Researcher: The target is RelE, an addiction module toxin from Methylobacteriaceae, possibly just one domain of it. Its sequence is: MSDPPSQPPDSELVWLGRTKQAVSDFPPEVKREVGFALRLAQKGRKPISAKPLKSEKDLKGAAVLEIVENDDGNTYRTAYAAKFAGVVYVLHAFQKKSTNGVATPRKDIDLIKDRLAEAKRHYAEHFAKKDTG

The starting design is a 75-residue minibinder: QKKLSASEILSSARNLKPSELEEAKKFYEENKDKPGGFESEDYKYAFLSAIAKAEGNKEKYDEYFQKKVDEADKQ

Predicted starting complex, target first:
Amino acid sequence: MSDPPSQPPDSELVWLGRTKQAVSDFPPEVKREVGFALRLAQKGRKPISAKPLKSEKDLKGAAVLEIVENDDGNTYRTAYAAKFAGVVYVLHAFQKKSTNGVATPRKDIDLIKDRLAEAKRHYAEHFAKKDTG
Amino acid sequence: QKKLSASEILSSARNLKPSELEEAKKFYEENKDKPGGFESEDYKYAFLSAIAKAEGNKEKYDEYFQKKVDEADKQ
Repeated sequence: MSDPPSQPPDSELVWLGRTKQAVSDFPPEVKREVGFALRLAQKGRKPISAKPLKSEKDLKGAAVLEIVENDDGNTYRTAYAAKFAGVVYVLHAFQKKSTNGVATPRKDIDLIKDRLAEAKRHYAEHFAKKDTG
Repeated sequence: QKKLSASEILSSARNLKPSELEEAKKFYEENKDKPGGFESEDYKYAFLSAIAKAEGNKEKYDEYFQKKVDEADKQ
């Protein structure tokens, strides 16, 4: 019985900026659900609560997803990137105060783009040399 | 009418209306014993935890949440 080829090791989880604190400040049930969703992402699975971020041109092909959790009339969103081999980057986490519409506000989209650029640099510095060798 | 997949029902189950709660319970009963009825065992417990939350049953929500985690870790 061989496990390694069918069950790759879990991806590392890298929290960019203040995203770990932001998720830590979510309501307890939201924090647990976000944590579980990120655990599934580390296993290479797409969490049910995650949807592709509605693309801007800059995010097309970047495989950025957004975990969406609702609690007590509020919406909590956690954007992450899973296209990097062996790493899941948490790009942004925030509360959307309004429940009208599902679109991510422009300000948060812009931050996600900045954080995706940071993730690409971090990956090249810490992980990609293993792949290029 | 088309039957909803487990993931489609799970998406709506997180904020169930009273009428949707009964439909969700019926879906669970119809599919709990079918191979692939919930795609994976952790999705079954995700569904049960969502129902428990909608019923206001925090004890069952916590129990099923932990079973969801445990089943996902078996993969």

Where does it sit?

Modeller: Against a helical face of the target bearing E29, R32, E33, F36, R39, L40 and K43, near loop residues R45, I48 and S49 and a strand around E69. The binder's fourth helix supplies most contacts. Every structure and outcome here is computed, not measured. Each variant is compared with the reference, the best design so far.

Researcher: True or false: K53→S, K68→E and A72→G would boost affinity.

Modeller: False; predicted affinity falls sharply, and no reliable pose emerges. Binder K53 only grazes the target, but K68 pairs with target E33, and both K68 and A72 rest on target F36. Glutamate could repel E33 and glycine could weaken the helix.

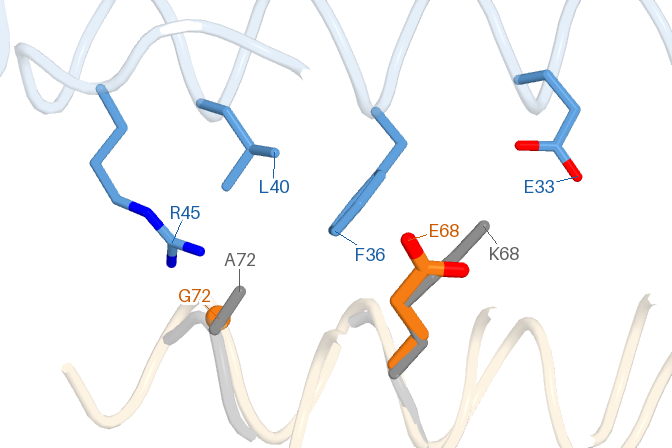
K68→E and A72→G laid onto the earlier pose near target E33 and F36, with old side chains gray, new ones orange and target residues blue. In every panel, a dashed line is a polar contact in that particular model; only those that persist from model to model count as bonds in the text.

Researcher: True or false: the R14→M, K58→Y, A72→F variant binds less tightly than the reference.

Modeller: False; predicted binding is roughly equal. Binder F72 reaches beyond target F36 to R39, L40, K43 and R45, and binder M14 meets target I48. But salt bridges to target E29, E33, E69 and K43 go, perhaps cancelling the added packing.

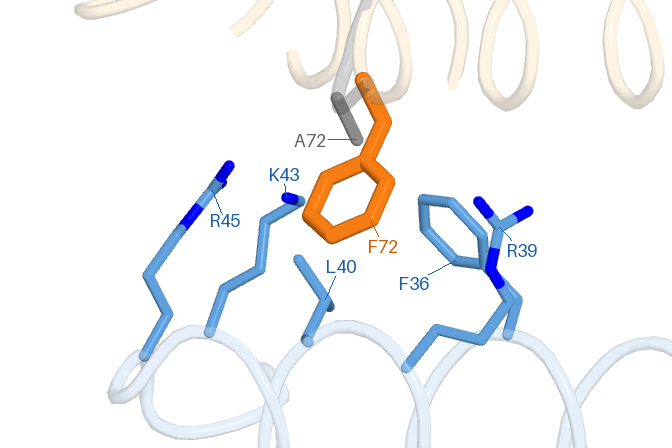
A72→F beside target F36, R39, L40, K43 and R45.

Researcher: Up, down or flat: how do Y43→M, D62→Y and A72→E affect binding?

Modeller: Far down, by prediction, with no dependable pose. The mutations remove an aromatic ring from target I48, take away an acidic partner of target R32 and put a charge by hydrophobic target F36. Any could contribute.

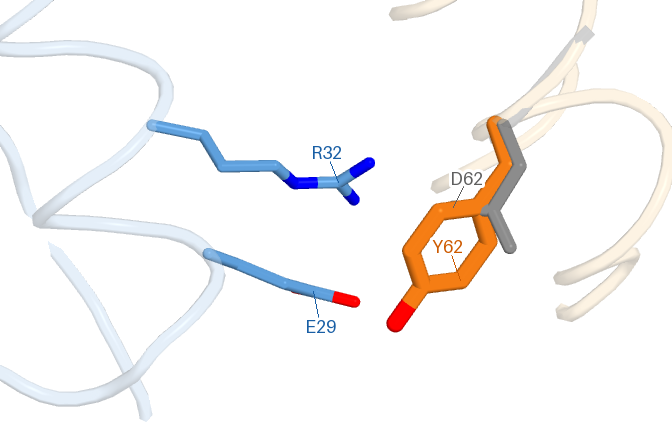
D62→Y laid onto the earlier pose near target E29 and R32.

Researcher: What would you expect from Y43→D?

Modeller: Expect stronger binding; this becomes the reference. Binder position 43, in helix 3, trades packing on target I48 for a salt bridge with target R45, which binder D42 also engages. That pairing seems to outweigh a lost bridge between binder D73 and target K43.

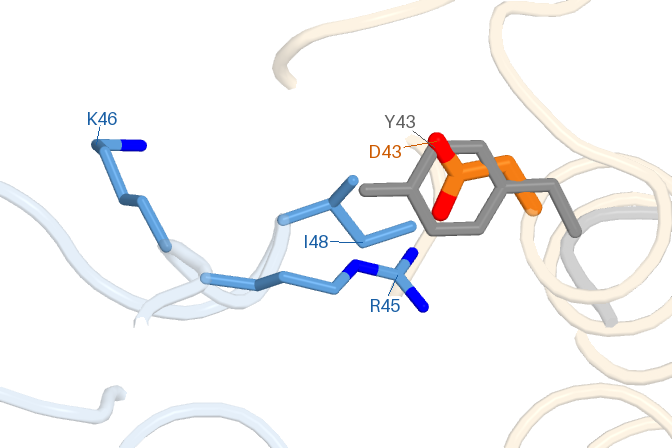
Y43→D near target R45, K46 and I48.

Researcher: After R14→E, N15→V and D42→N, does the binder attach better?

Modeller: No, it is predicted to attach far less well. Binder loop residue 14 loses its bridges to target E33 and E69, and V15 loses the hydrogen bond to target N70. Neutral binder N42 only brushes target R45. Polar pairings thus vanish in several places at once.

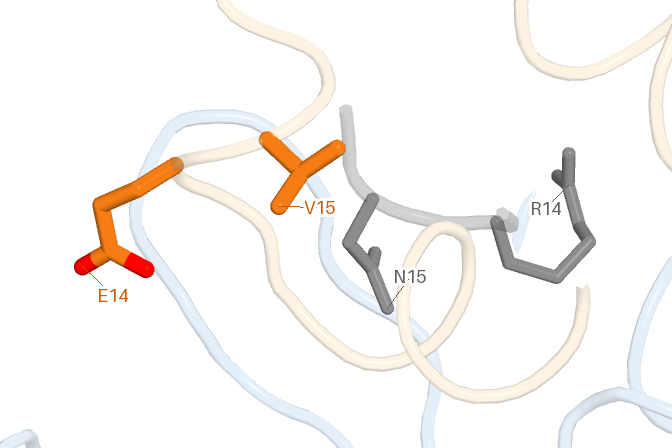
R14→E and N15→V, with the old binder laid onto the new pose and no target residue close enough to draw.

Researcher: With E8→Q, F47→V and D73→E, would it lose grip?

Modeller: No, its predicted grip tightens, and all three mutations carry forward. In helix 4, binder D73 bridges to target R39, while the longer E73 also reaches target K43. Binder positions 8 and 47 make no lasting contact, so the extra reach is a plausible cause, though not an isolated one.

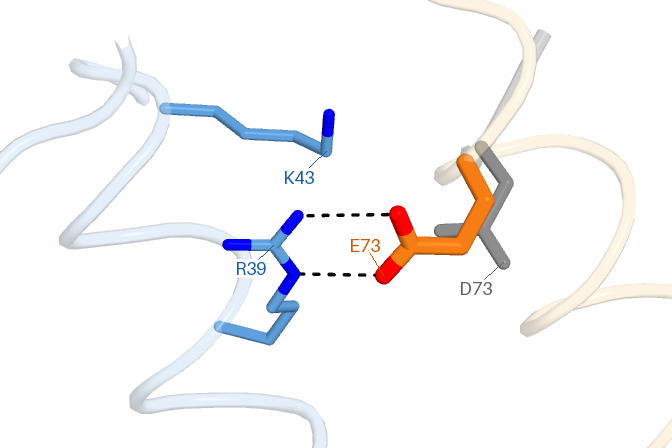
D73→E beside target R39 and K43.

Researcher: True or false: S7→K, R14→Y and D70→E would raise affinity.

Modeller: False; computed affinity goes down. Binder K7, in helix 1, packs on target I48, which serine hardly reaches. Binder Y14 gives up arginine's bridge to target E69 and leans on target N70. Binder position 70 has no stable contact either way, and the cause is unclear.

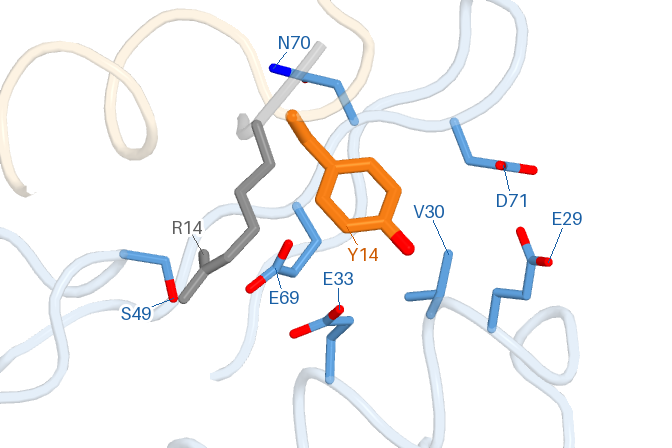
R14→Y near target E33, E69 and N70.

Researcher: True or false: the K53→F, D62→V, E73→Q variant binds less tightly.

Modeller: True, far less tightly in the prediction. Binder K53 pairs with target E29, D62 with target R32, and E73 with target R39 and K43. The uncharged replacements merely skim those partners, suggesting that charge matching matters along this face.

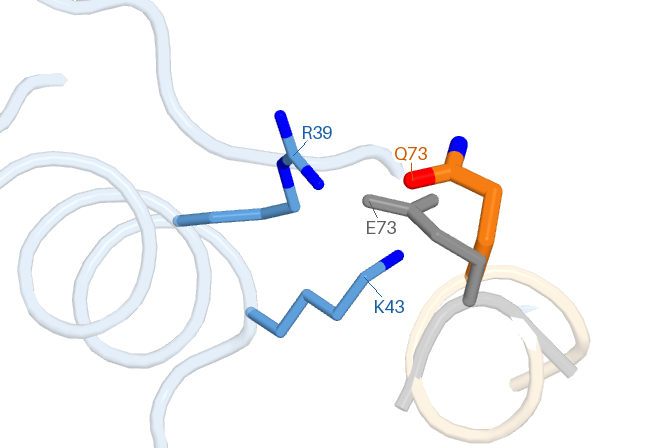
E73→Q beside target R39 and K43.

Researcher: Up, down or flat for A13→P, Y61→R and K68→Q?

Modeller: Steeply down, as modelled. Binder R61 gains a bridge to target E29, but loses tyrosine's hydrogen bond to target E33 and approaches the positive target R32. Binder Q68 keeps target F36 but drops the E33 bridge. Binder P13's new packing on target S49 apparently cannot compensate.

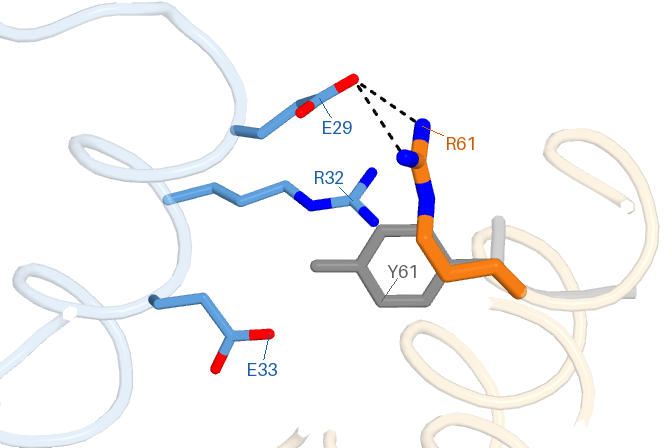
Y61→R among target E29, R32 and E33.

Researcher: What would you expect from L10→M, A46→Q and D62→Q?

Modeller: Expect much weaker binding. Binder M10 still packs on target I48, and binder Q46 only grazes target E33 and F36. Binder Q62 escapes the like charge of target E29 but abandons target R32, and binder K58 loses its bridge to E29. Those broken pairs may explain it.

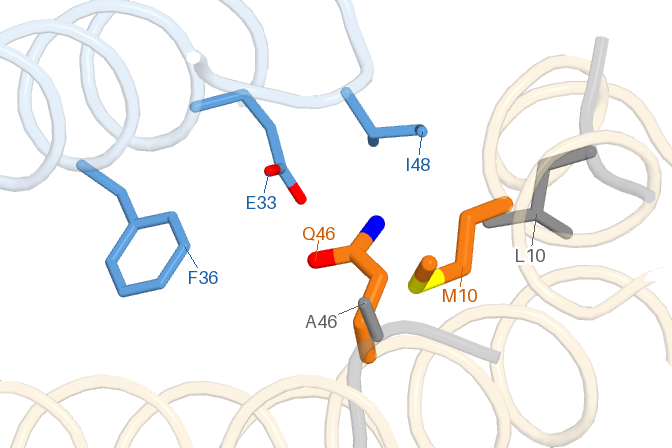
L10→M and A46→Q near target E33, F36 and I48.

Researcher: Does it attach better after K2→E, K68→M and A72→F?

Modeller: No, predicted attachment is far poorer, and the pose is uncertain. Binder K2 has no regular target partner. F72 appears earlier in a variant that holds level, so suspicion falls on methionine at binder position 68, which cannot form lysine's bridge to target E33.

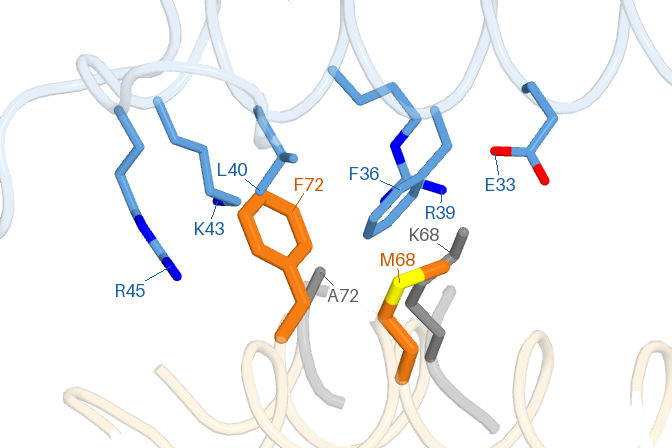
A72→F and K68→M near target E33, F36 and R39.

Researcher: Would S7→K, R14→Y and E23→Q loosen its grip?

Modeller: No, the modelled grip tightens, making this the reference. Binder K7 and S11 pack on target I48, and binder S12 touches target E33 and hydrogen-bonds to target E69. Binder Y14 loses the E69 bridge, and D43 its bridge to target R45. The earlier, weaker S7→K and R14→Y variant differs only at binder positions 23 and 70. Neither holds a target contact, so their influence is presumably indirect.

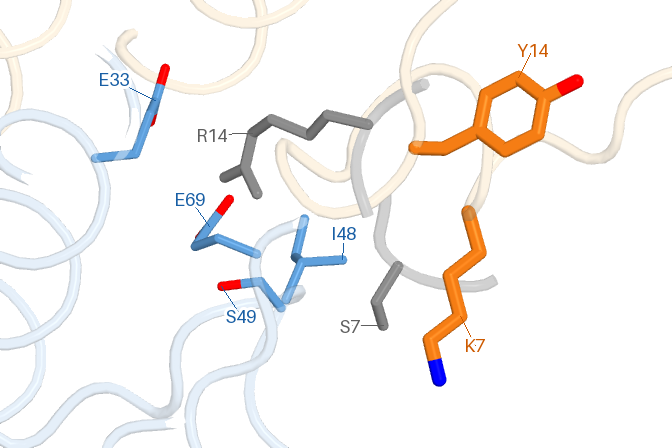
R14→Y and S7→K near target E33, I48, S49 and E69.

Researcher: True or false: S11→V, F65→R and K68→L would improve affinity.

Modeller: False; predicted affinity drops heavily, with no trustworthy pose. Binder S11 lies against target I48, and binder F65 across target R32 and E33. Arginine at 65 could repel R32, while leucine at 68 cannot pair with E33.

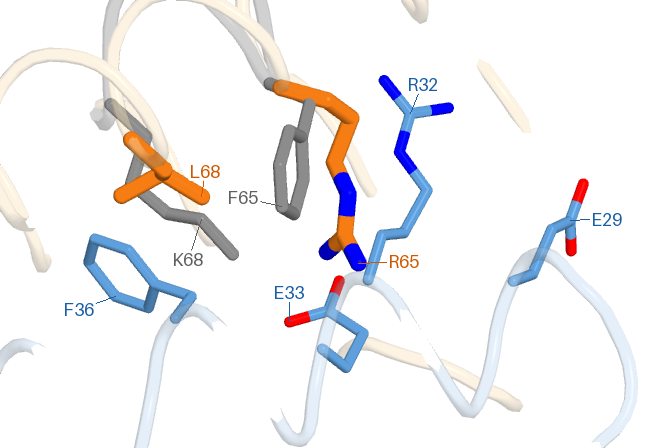
F65→R and K68→L laid onto the earlier pose near target R32, E33 and F36.

Researcher: True or false: the Y61→F, E73→P, Q75→G variant binds more weakly.

Modeller: True, predicted binding is far weaker, and the binder finds no convincing placement. Phenylalanine keeps the ring that binder Y61 sets on target E29. Proline, however, removes the charge facing target R39 and K43 and may disrupt helix 4, and glycine removes a side chain touching target R45.

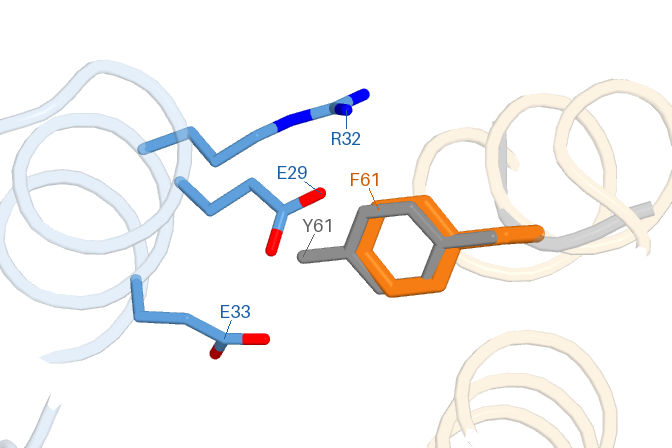
Y61→F laid onto the earlier pose near target E29, R32 and E33.

Researcher: Up, down or flat for K7→Q?

Modeller: Far down, in the prediction. Binder Q7 still touches target I48 and adds hydrogen bonds to the backbone of target P47, I48 and A50. Yet binder L10 and S11 leave I48, and S12 stops packing on target E33. The new bonds may draw this segment into a poorer fit.

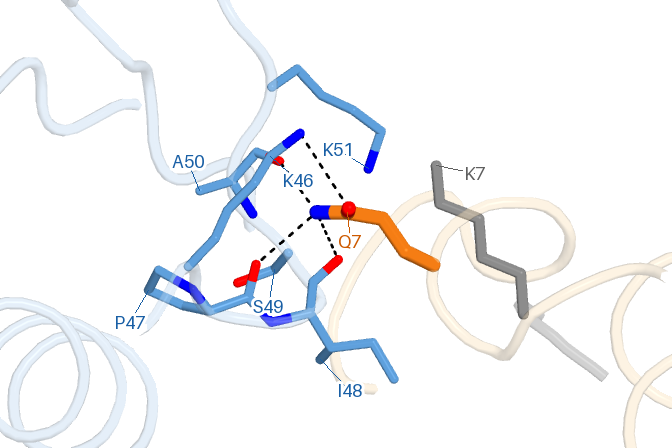
K7→Q beside target P47, I48 and A50.

Researcher: What would you expect from N15→L, P35→F and A72→F?

Modeller: Expect far weaker binding. Binder L15 packs on target N70 but cannot hydrogen-bond to its backbone as asparagine does, and binder F35 finds no lasting partner. Binder F72 spreads over target F36, R39, L40 and K43. Some polar contacts appear elsewhere, but binder K7 and S11 leave target I48, which may be the greater cost.

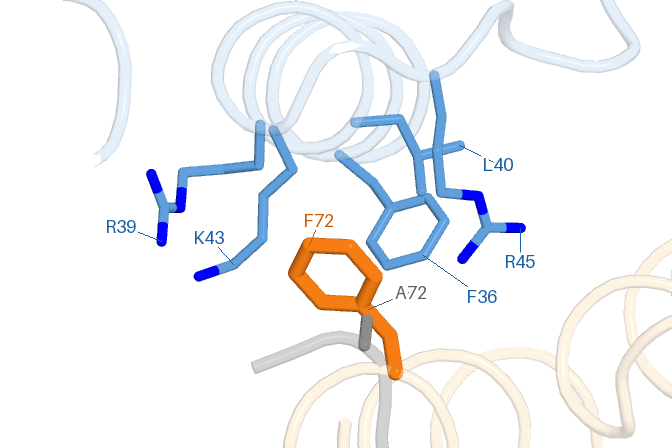
A72→F near target F36, R39, L40 and K43.

Researcher: Which design comes out best overall?

Modeller: The one carrying S7→K, E8→Q, R14→Y, E23→Q, Y43→D, F47→V and D73→E. It has a confidently modelled interface and is predicted to bind far better than the start: QKKLSAKQILSSAYNLKPSELEQAKKFYEENKDKPGGFESEDDKYAVLSAIAKAEGNKEKYDEYFQKKVDEAEKQ

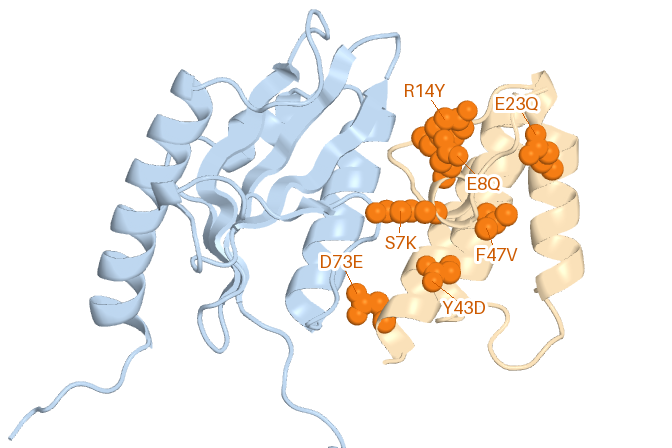
The final complex, target pale blue and binder pale orange, with side chains that differ from the start as orange spheres.

Researcher: So what does this target want from a binder?

Modeller: The predictions favor a helix that combines packing with matched charges. Binder Y61 and F65 lay rings against target E29, R32 and E33, while binder K68, V69 and A72 cover target F36. Acids at binder 62 and 73 meet target R32, R39 and K43, and lysines at binder 53 and 68 meet target E29 and E33. Binder D42 pairs with target R45. At the other patch, binder K7, L10 and S11 pack on target I48, and the small polar S12 and N15 hydrogen-bond to target E69 and N70.

The cleanest evidence comes from single mutations: aspartate beats tyrosine at binder 43, although its bridge is absent from the final pose, and lysine beats glutamine at binder 7. The predictions argue against removing the charges at binder 62, 68 or 73, or putting glycine or proline in helix 4, though those changes always come with others. No variant with phenylalanine at binder 72 improves on its reference, so extra contacts alone are a poor guide.